The target is a DUF427 domain-containing protein from Nisaea: MFDQVLVARIGDTEIARAAERETLTIEGSVYFPPETVNFELLRESEMRTRCPWRGEALYYDVLDQDRIVTNAAWSYPRPTKKAARIRNFVSFWKEVIVSPL

The starting nanobody, numbered sequentially along its chain, is: QVQLQESGGGLVQAGGSLRLSCTTSGFTFGNIDLSWFRQAPGEEREFVGEIAWASSDYRYADSVKGRFTISRDNAKNTFYLQMNSLKTEDTAVYYCARRKPGRPWSDSPEYHDPWGQGTQVTVSS

Backbone model:
């Protein structure tokens, strides 16, 4: 079993870091446990979308020094039963890149 | 590289049935969310239904619930759209498409790539 470390970064700024076994990958998106995420770099946004099998997605803007990338992270704070395992996990896209250490 | 090709379109009378196929290649079957869309002349592409990454999870637009059924045949790398009780308003070009990985879920057409070439379904009264 590979146990590499995955890191979410925007530019040189690290937002999240976790052992790969602690993450979940669903439809090509890596979901980080909330305790591995630096929420000081996230600002909750008003955007919401609804996934019929995961539930309502809560979005965050990602703060990179004096730049803001809107809605670049999301989570499911009250997921459906089928998706219970991703509760509060955070995933990233847009300018936030997830890669091995 | 994922590739999609629809087939099975044609002319059918209202109340009739038609089965569309979407043959897929260039991927590991079962790791793809596949969606069906349709587009009538002068309109935007409309979500019809999907099969999610778990093969038991199917979802349909309200306009087709109870009449359309998605299925798949893993041995043939093929997804099907069975269309029953067809209405003239079902007339459209039907497309299969893969939802783009690595982003939040959406049934919007812009969240999908690649697309098949489309197959025309015409329902006459």
């Amino acid at each position: 079993m590979f146990d590499q470390v995955l890191v979410a970064r925007i530019g040189d700024t690290e937002i999240a870091r976790a052992a790969e076994r602690e993450t979940l990958t669903i439809e090509g998106s890596v979901y980080f446990p909330p305790e591995t995420v630096n929420f000081e770099l996230l600002r909750e946004s008003e955007m919401r979308t609804r996934c019929p099998w995961r539930g309502e997605a809560l979005y965050y803007d990602v703060l990179d020094q004096d730049r803001i990338v809107t809605n670049a992270a999301w989570s499911y704070p009250r997921p459906t039963k089928k998706a219970a395992r991703i509760r509060n996990f955070v995933s990233f896209w847009k300018e936030v890149i997830v890669s091995p250490l | 590289q994922v590739q999609l090709q629809e087939s099975g379109g044609g002319l059918v009378q209202a109340g009739g049935s038609l089965r569309l196929s979407c043959t897929t290649s260039g991927f590991t079957f079962g790791n793809i969310d596949l969606s069906w869309f349709r587009q009538a002349p002068g309109e935007e592409r409309e979500f019809v239904g999907e099969i999610a990454w778990a093969s038991s999870d199917y979802r349909y637009a309200d306009s087709v619930k109870g009449r359309f059924t998605i299925s798949r045949d893993n041995a043939k790398n093929t997804f099907y759209l069975q269309m029953n009780s067809l209405k003239t308003e079902d007339t459209a070009v039907y497309y299969c498409a893969r939802r783009k990985p690595g982003r939040p879920w959406s049934d919007s057409p812009e969240y999908h790539d690649p697309w098949g070439q489309g197959t025309q379904v015409t329902v006459s009264s």

Every structure and effect described here is computed by structure prediction, and none is measured.

## Positions 54, 103 and 111

What happens with A to W at position 54, R to Y at position 103 and Y to R at position 111? Binder A54 has no steady contact, R103 makes a backbone hydrogen bond to target S29 and rests on target W93, and binder Y111 grazes W93.

The combination is expected to reduce affinity greatly. The model cannot place it reliably, so no contacts explain the loss. The starting design remains the baseline, on which the next candidate is built.

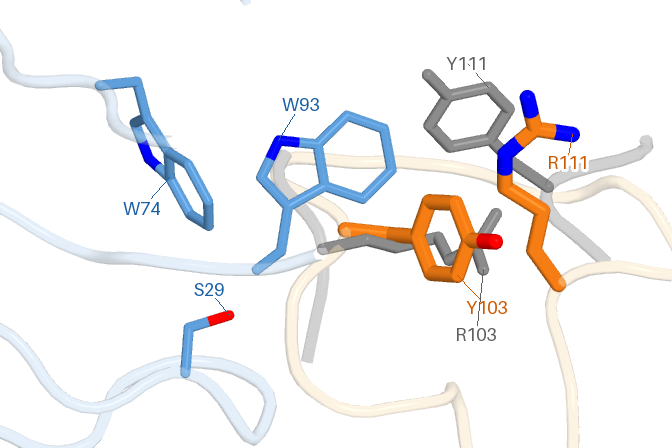
R to Y at position 103 and Y to R at position 111 near target S29, W74 and W93, with old side chains gray, new ones orange and target residues blue. Dashes in these pictures mark polar contacts in a single prediction; a bond that most other predictions lack is treated as absent in the text.

## Positions 53, 57 and 104

How about W to R at position 53, D to Y at position 57 and P to S at position 104? Binder W53 has no consistent partner, D57 forms a salt bridge with target K82, and binder P104 nestles against target Y59, W74 and W93.

A large reduction in affinity is expected, and the binding geometry is uncertain. Removing both a charge pair and nonpolar packing may be responsible. The baseline stands.

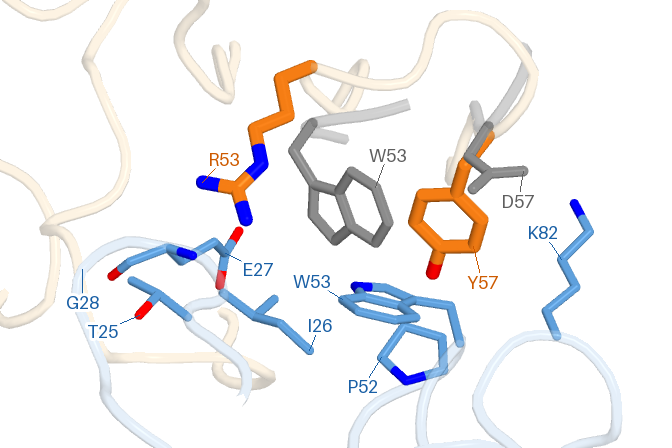
D to Y at position 57 and W to R at position 53, overlaid on the earlier pose near target E27, W53 and K82.

## Positions 33, 57 and 99

What follows from D to I at position 33, D to Y at position 57 and R to A at position 99? Binder D33 lies against the like-charged target E27, while binder D57 and R99 form salt bridges with target K82 and E27, respectively.

These substitutions are expected to reduce affinity sharply and are dropped. No dependable placement emerges, but losing the salt bridges plausibly outweighs any relief from repulsion.

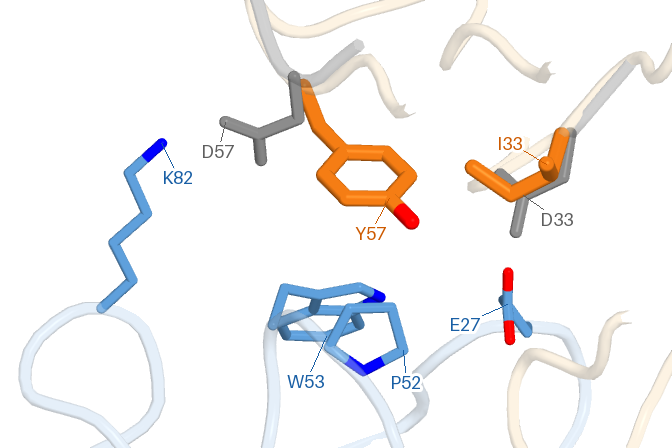
D to Y at position 57 and D to I at position 33, overlaid on the earlier pose near target E27, W53 and K82.

## Position 103

What does R to Y at position 103 do alone? This CDR3 arginine contacts target S29 and W93.

It is expected to reduce affinity greatly, so the baseline is unchanged. The model finds no convincing arrangement for the complex. In this background, a rigid ring may be a poor replacement for a flexible, charged side chain.

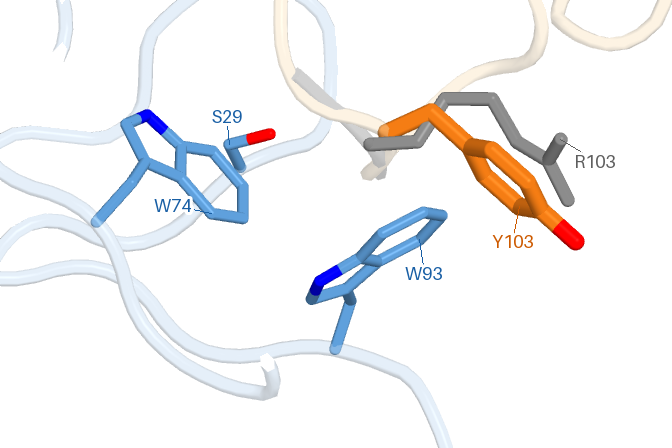
R to Y at position 103 beside target S29, W74 and W93.

## Position 105

How does W to L at position 105 fare? The binder's tryptophan lies against target C51 and P52.

Expected affinity is much reduced, and the candidate cannot be positioned with confidence. Leucine is also hydrophobic, but it probably cannot cover the surface that a broad ring does. Tryptophan stays.

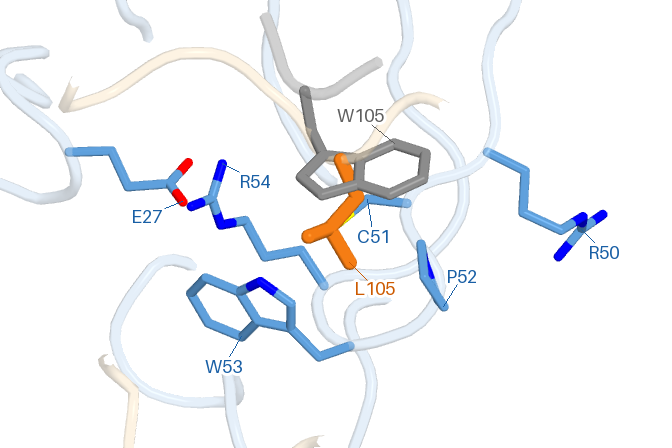
W to L at position 105, overlaid on the earlier pose near target R50, C51 and P52.

## Positions 54, 55 and 103

What about A to W at position 54, S to V at position 55 and R to Y at position 103? Neither small CDR2 residue contacts the target steadily, whereas binder R103 meets target S29 and W93.

This candidate is expected to enhance affinity and becomes the baseline. Binder W54 reaches target I26, R54, A83 and I86, and binder V55 meets target W53 and K82. Binder Y103 keeps the W93 contact without the S29 bond. Elsewhere, binder D57 gains a hydrogen bond to target W53, and binder W105 reaches target R50.

Added nonpolar packing in CDR2 likely compensates for a tyrosine that is unfavorable alone. No single substitution can take the credit, and W54 with Y103 also appears in the unsuccessful first candidate.

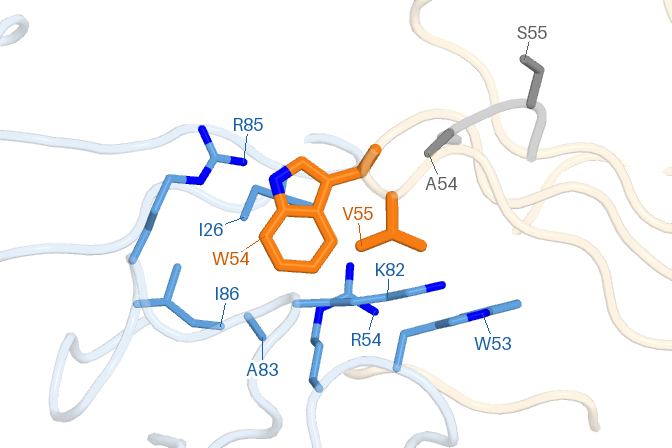
A to W at position 54 and S to V at position 55 among target I26, W53, R54, K82, A83 and I86.

## Position 52

What is the effect of A to V at position 52? In the new baseline, this alanine sits against target W53.

The substitution is expected to reduce affinity and is not kept. Valine still touches target W53, but binder D57 loses its hydrogen bond to that residue. The branched side chain may crowd the ring and disturb its alignment.

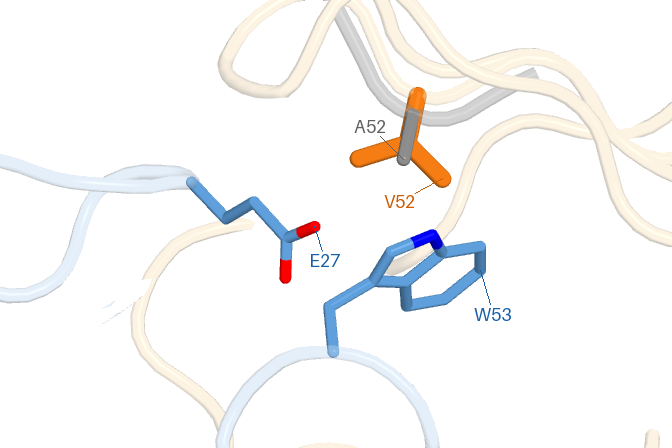
A to V at position 52 near target E27 and W53.

## Position 54

How does W to Y at position 54 compare? The binder's tryptophan spans target I26, R54, A83 and I86.

Reduced affinity is expected, so tryptophan remains. Tyrosine retains only I26 and A83 from that patch. The hydrogen bond from binder D57 to target W53 also disappears, as does the salt bridge from binder R99 to target E27. The larger ring may help seat the rest of the interface.

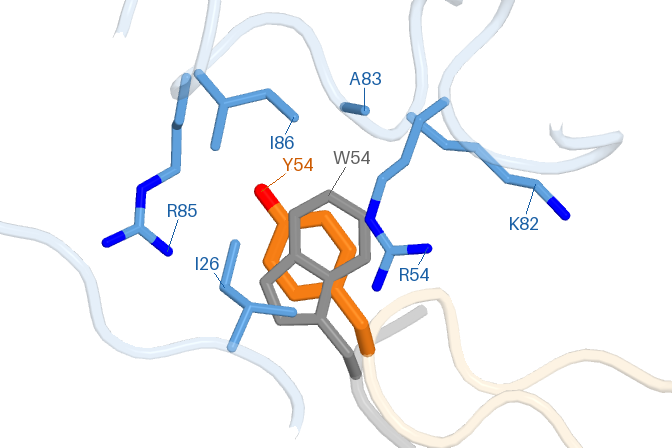
W to Y at position 54 beside target I26, R54, A83 and I86.

## Positions 33, 52 and 103

What comes of D to H at position 33, A to M at position 52 and Y to L at position 103? The outgoing residues touch target E27, W53 and W93, respectively.

Together they are expected to reduce affinity greatly, and none is retained. Each new residue keeps its partner, and binder H33 adds a hydrogen bond to target E27. However, binder D57 loses its bond to target W53, and binder R99 now lies near the positive target R54. That repulsion, along with crowding at position 52, could outweigh the new bond.

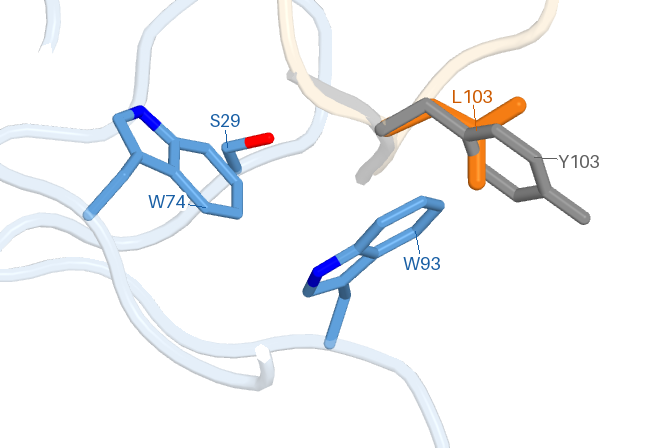
Y to L at position 103 near target S29, W74 and W93.

## Positions 33, 54 and 55

What if D to I at position 33 accompanies W to A at position 54 and V to S at position 55? Binder D33 adjoins target E27, binder W54 covers the patch around target I26 and I86, and binder V55 touches target W53 and K82.

A steep reduction in affinity is predicted, and the baseline holds. Binder I33 still meets E27, but A54 and S55 lack steady contacts. Target W53 loses its packing with binder E50 and its hydrogen bond with binder D57, while binder R99 approaches target R54. Shrinking the CDR2 side chains probably loosens this region, although the share of I33 is unresolved.

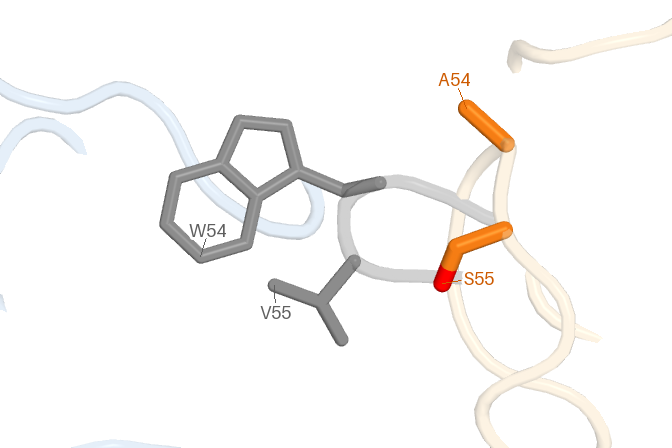
W to A at position 54 and V to S at position 55, with the old binder overlaid on the new pose and no target residue close enough to draw.

## Positions 54, 55 and 105

How does the binder respond to W to Q at position 54, V to R at position 55 and W to T at position 105? Binder W54 and V55 pack around target I26, I86, W53 and K82, and binder W105 lies along target R50 through W53.

This candidate is expected to reduce affinity severely and is set aside. Its position on the target is unresolved. It gives up two large rings and may put a positive charge beside target K82, any of which could contribute.

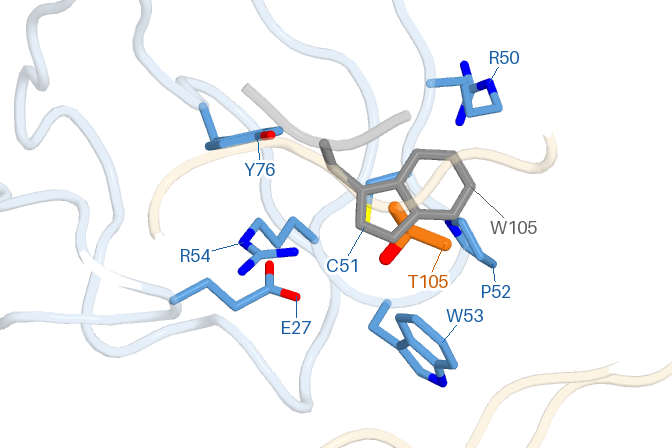
W to T at position 105, overlaid on the earlier pose near target R50, C51, P52 and W53.

## Positions 57, 101 and 104

Where do D to Y at position 57, P to N at position 101 and P to I at position 104 lead? Binder D57 bonds with target W53 and K82, binder P101 brushes target E27 and G28, and binder P104 sits among target Y59, W74 and W93.

Affinity is expected to be greatly reduced, leaving the baseline in place. Without a trustworthy placement the cause is uncertain, but replacing both prolines may loosen CDR3, and tyrosine cannot supply the salt bridge.

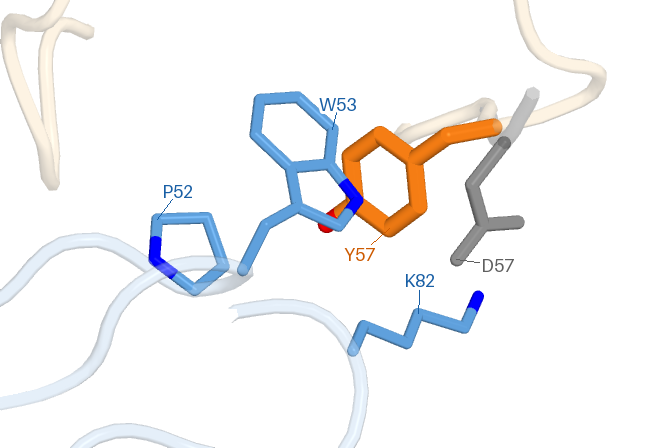
D to Y at position 57, overlaid on the earlier pose near target P52, W53 and K82.

## Positions 57, 59 and 99

What results from D to N at position 57, R to S at position 59 and R to K at position 99? Binder D57 engages target W53 and K82, binder R59 leans on target P52 and W53, and binder R99 pairs with target E27.

The set is expected to reduce affinity by a wide margin and is discarded. Binder N57 touches target W53 and hydrogen-bonds to K82, S59 keeps only P52, and K99 hardly reaches E27. Binder G102 gains a backbone hydrogen bond to target S29, but binder W54 loses target R54. The new hydrogen bonds seem insufficient to replace the salt bridges and packing.

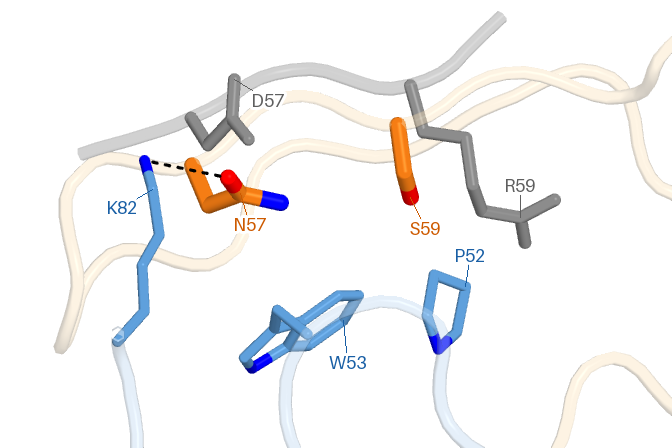
D to N at position 57 and R to S at position 59 beside target P52, W53 and K82.

## Position 57

What does D to T at position 57 change? The aspartate rests against target W53, hydrogen-bonds to it and pairs with target K82.

Threonine is expected to reduce affinity, so aspartate is retained. The new side chain only skims both partners. This single substitution suggests that the carboxylate matters, since it can accept a hydrogen bond from tryptophan while balancing the charge of lysine.

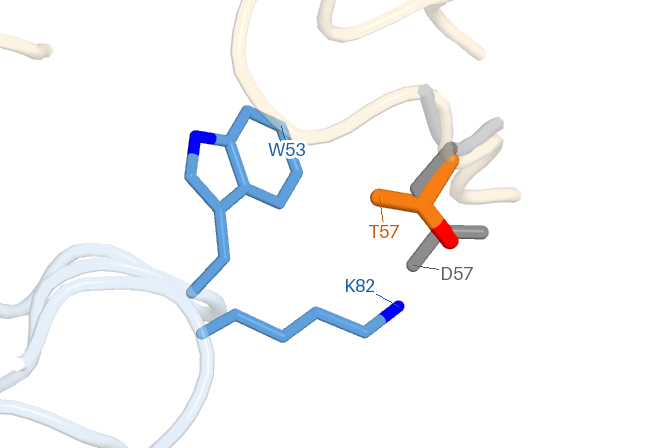
D to T at position 57 beside target W53 and K82.

## Position 104

How does P to T at position 104 turn out? The binder's proline fits against target Y59, W74 and W93.

A large reduction in affinity is expected, with no reliable binding geometry. Proline restrains the backbone and offers a nonpolar ring to aromatic neighbors. Losing that combination could also contribute to the results for the candidates carrying serine or isoleucine here. Proline stays.

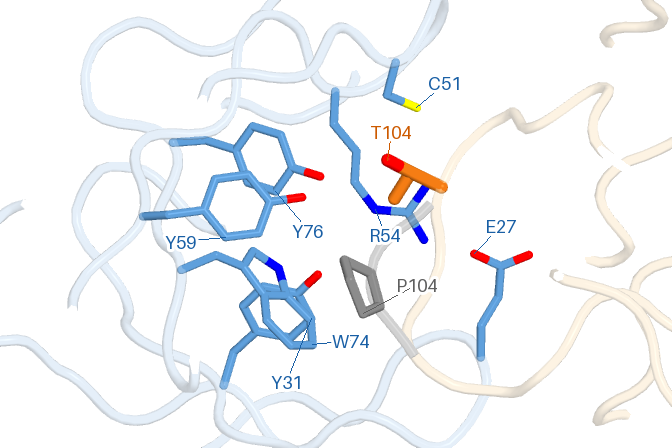
P to T at position 104, overlaid on the earlier pose near target Y59, W74 and Y76.

## Position 111

What does Y to R at position 111 do alone? In the baseline, this CDR3 tyrosine rests against target W93.

The substitution is expected to enhance affinity and joins the baseline. Arginine makes only glancing contact with W93, so the contacts do not explain the gain. Its presence in the first candidate shows that an unfavorable combination can include a substitution that helps in another background.

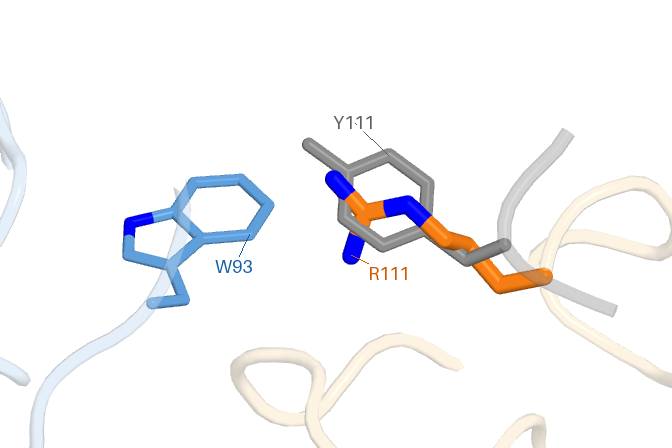
Y to R at position 111 beside target W93.

## What does this target favor?

The best design overall carries A to W at position 54, S to V at position 55, R to Y at position 103 and Y to R at position 111. Together these are expected to enhance affinity greatly over the start, although the interface is predicted with only moderate confidence.

Its sequence is: QVQLQESGGGLVQAGGSLRLSCTTSGFTFGNIDLSWFRQAPGEEREFVGEIAWWVSDYRYADSVKGRFTISRDNAKNTFYLQMNSLKTEDTAVYYCARRKPGYPWSDSPERHDPWGQGTQVTVSS

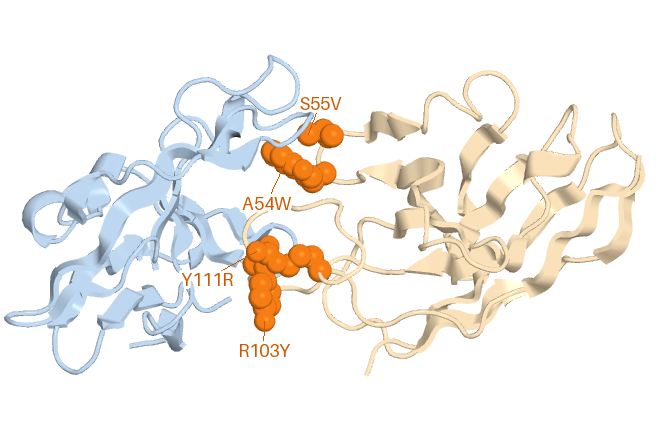
The whole final complex, with the target pale blue, the binder pale orange and side chains that differ from the start as orange spheres.

In the binder's CDR2, the predictions favor tryptophan at position 54 for the patch around target I26, A83 and I86. Around target W53 and K82, they favor a small alanine at 52, a nonpolar valine at 55 and a negatively charged aspartate at 57.

In CDR3, they favor proline at 104 against the target's aromatic cluster, tryptophan at 105 along target R50 to P52, and arginine at 111. Arginine at 99 pairs with target E27, although, like V55, it is varied only in combinations. Tyrosine at 103 is tolerated alongside W54 and V55, with no evidence that it helps.

The predictions argue against adding bulk at 52, shrinking either contacting tryptophan, replacing P104 or giving up the salt bridges to target E27 and K82.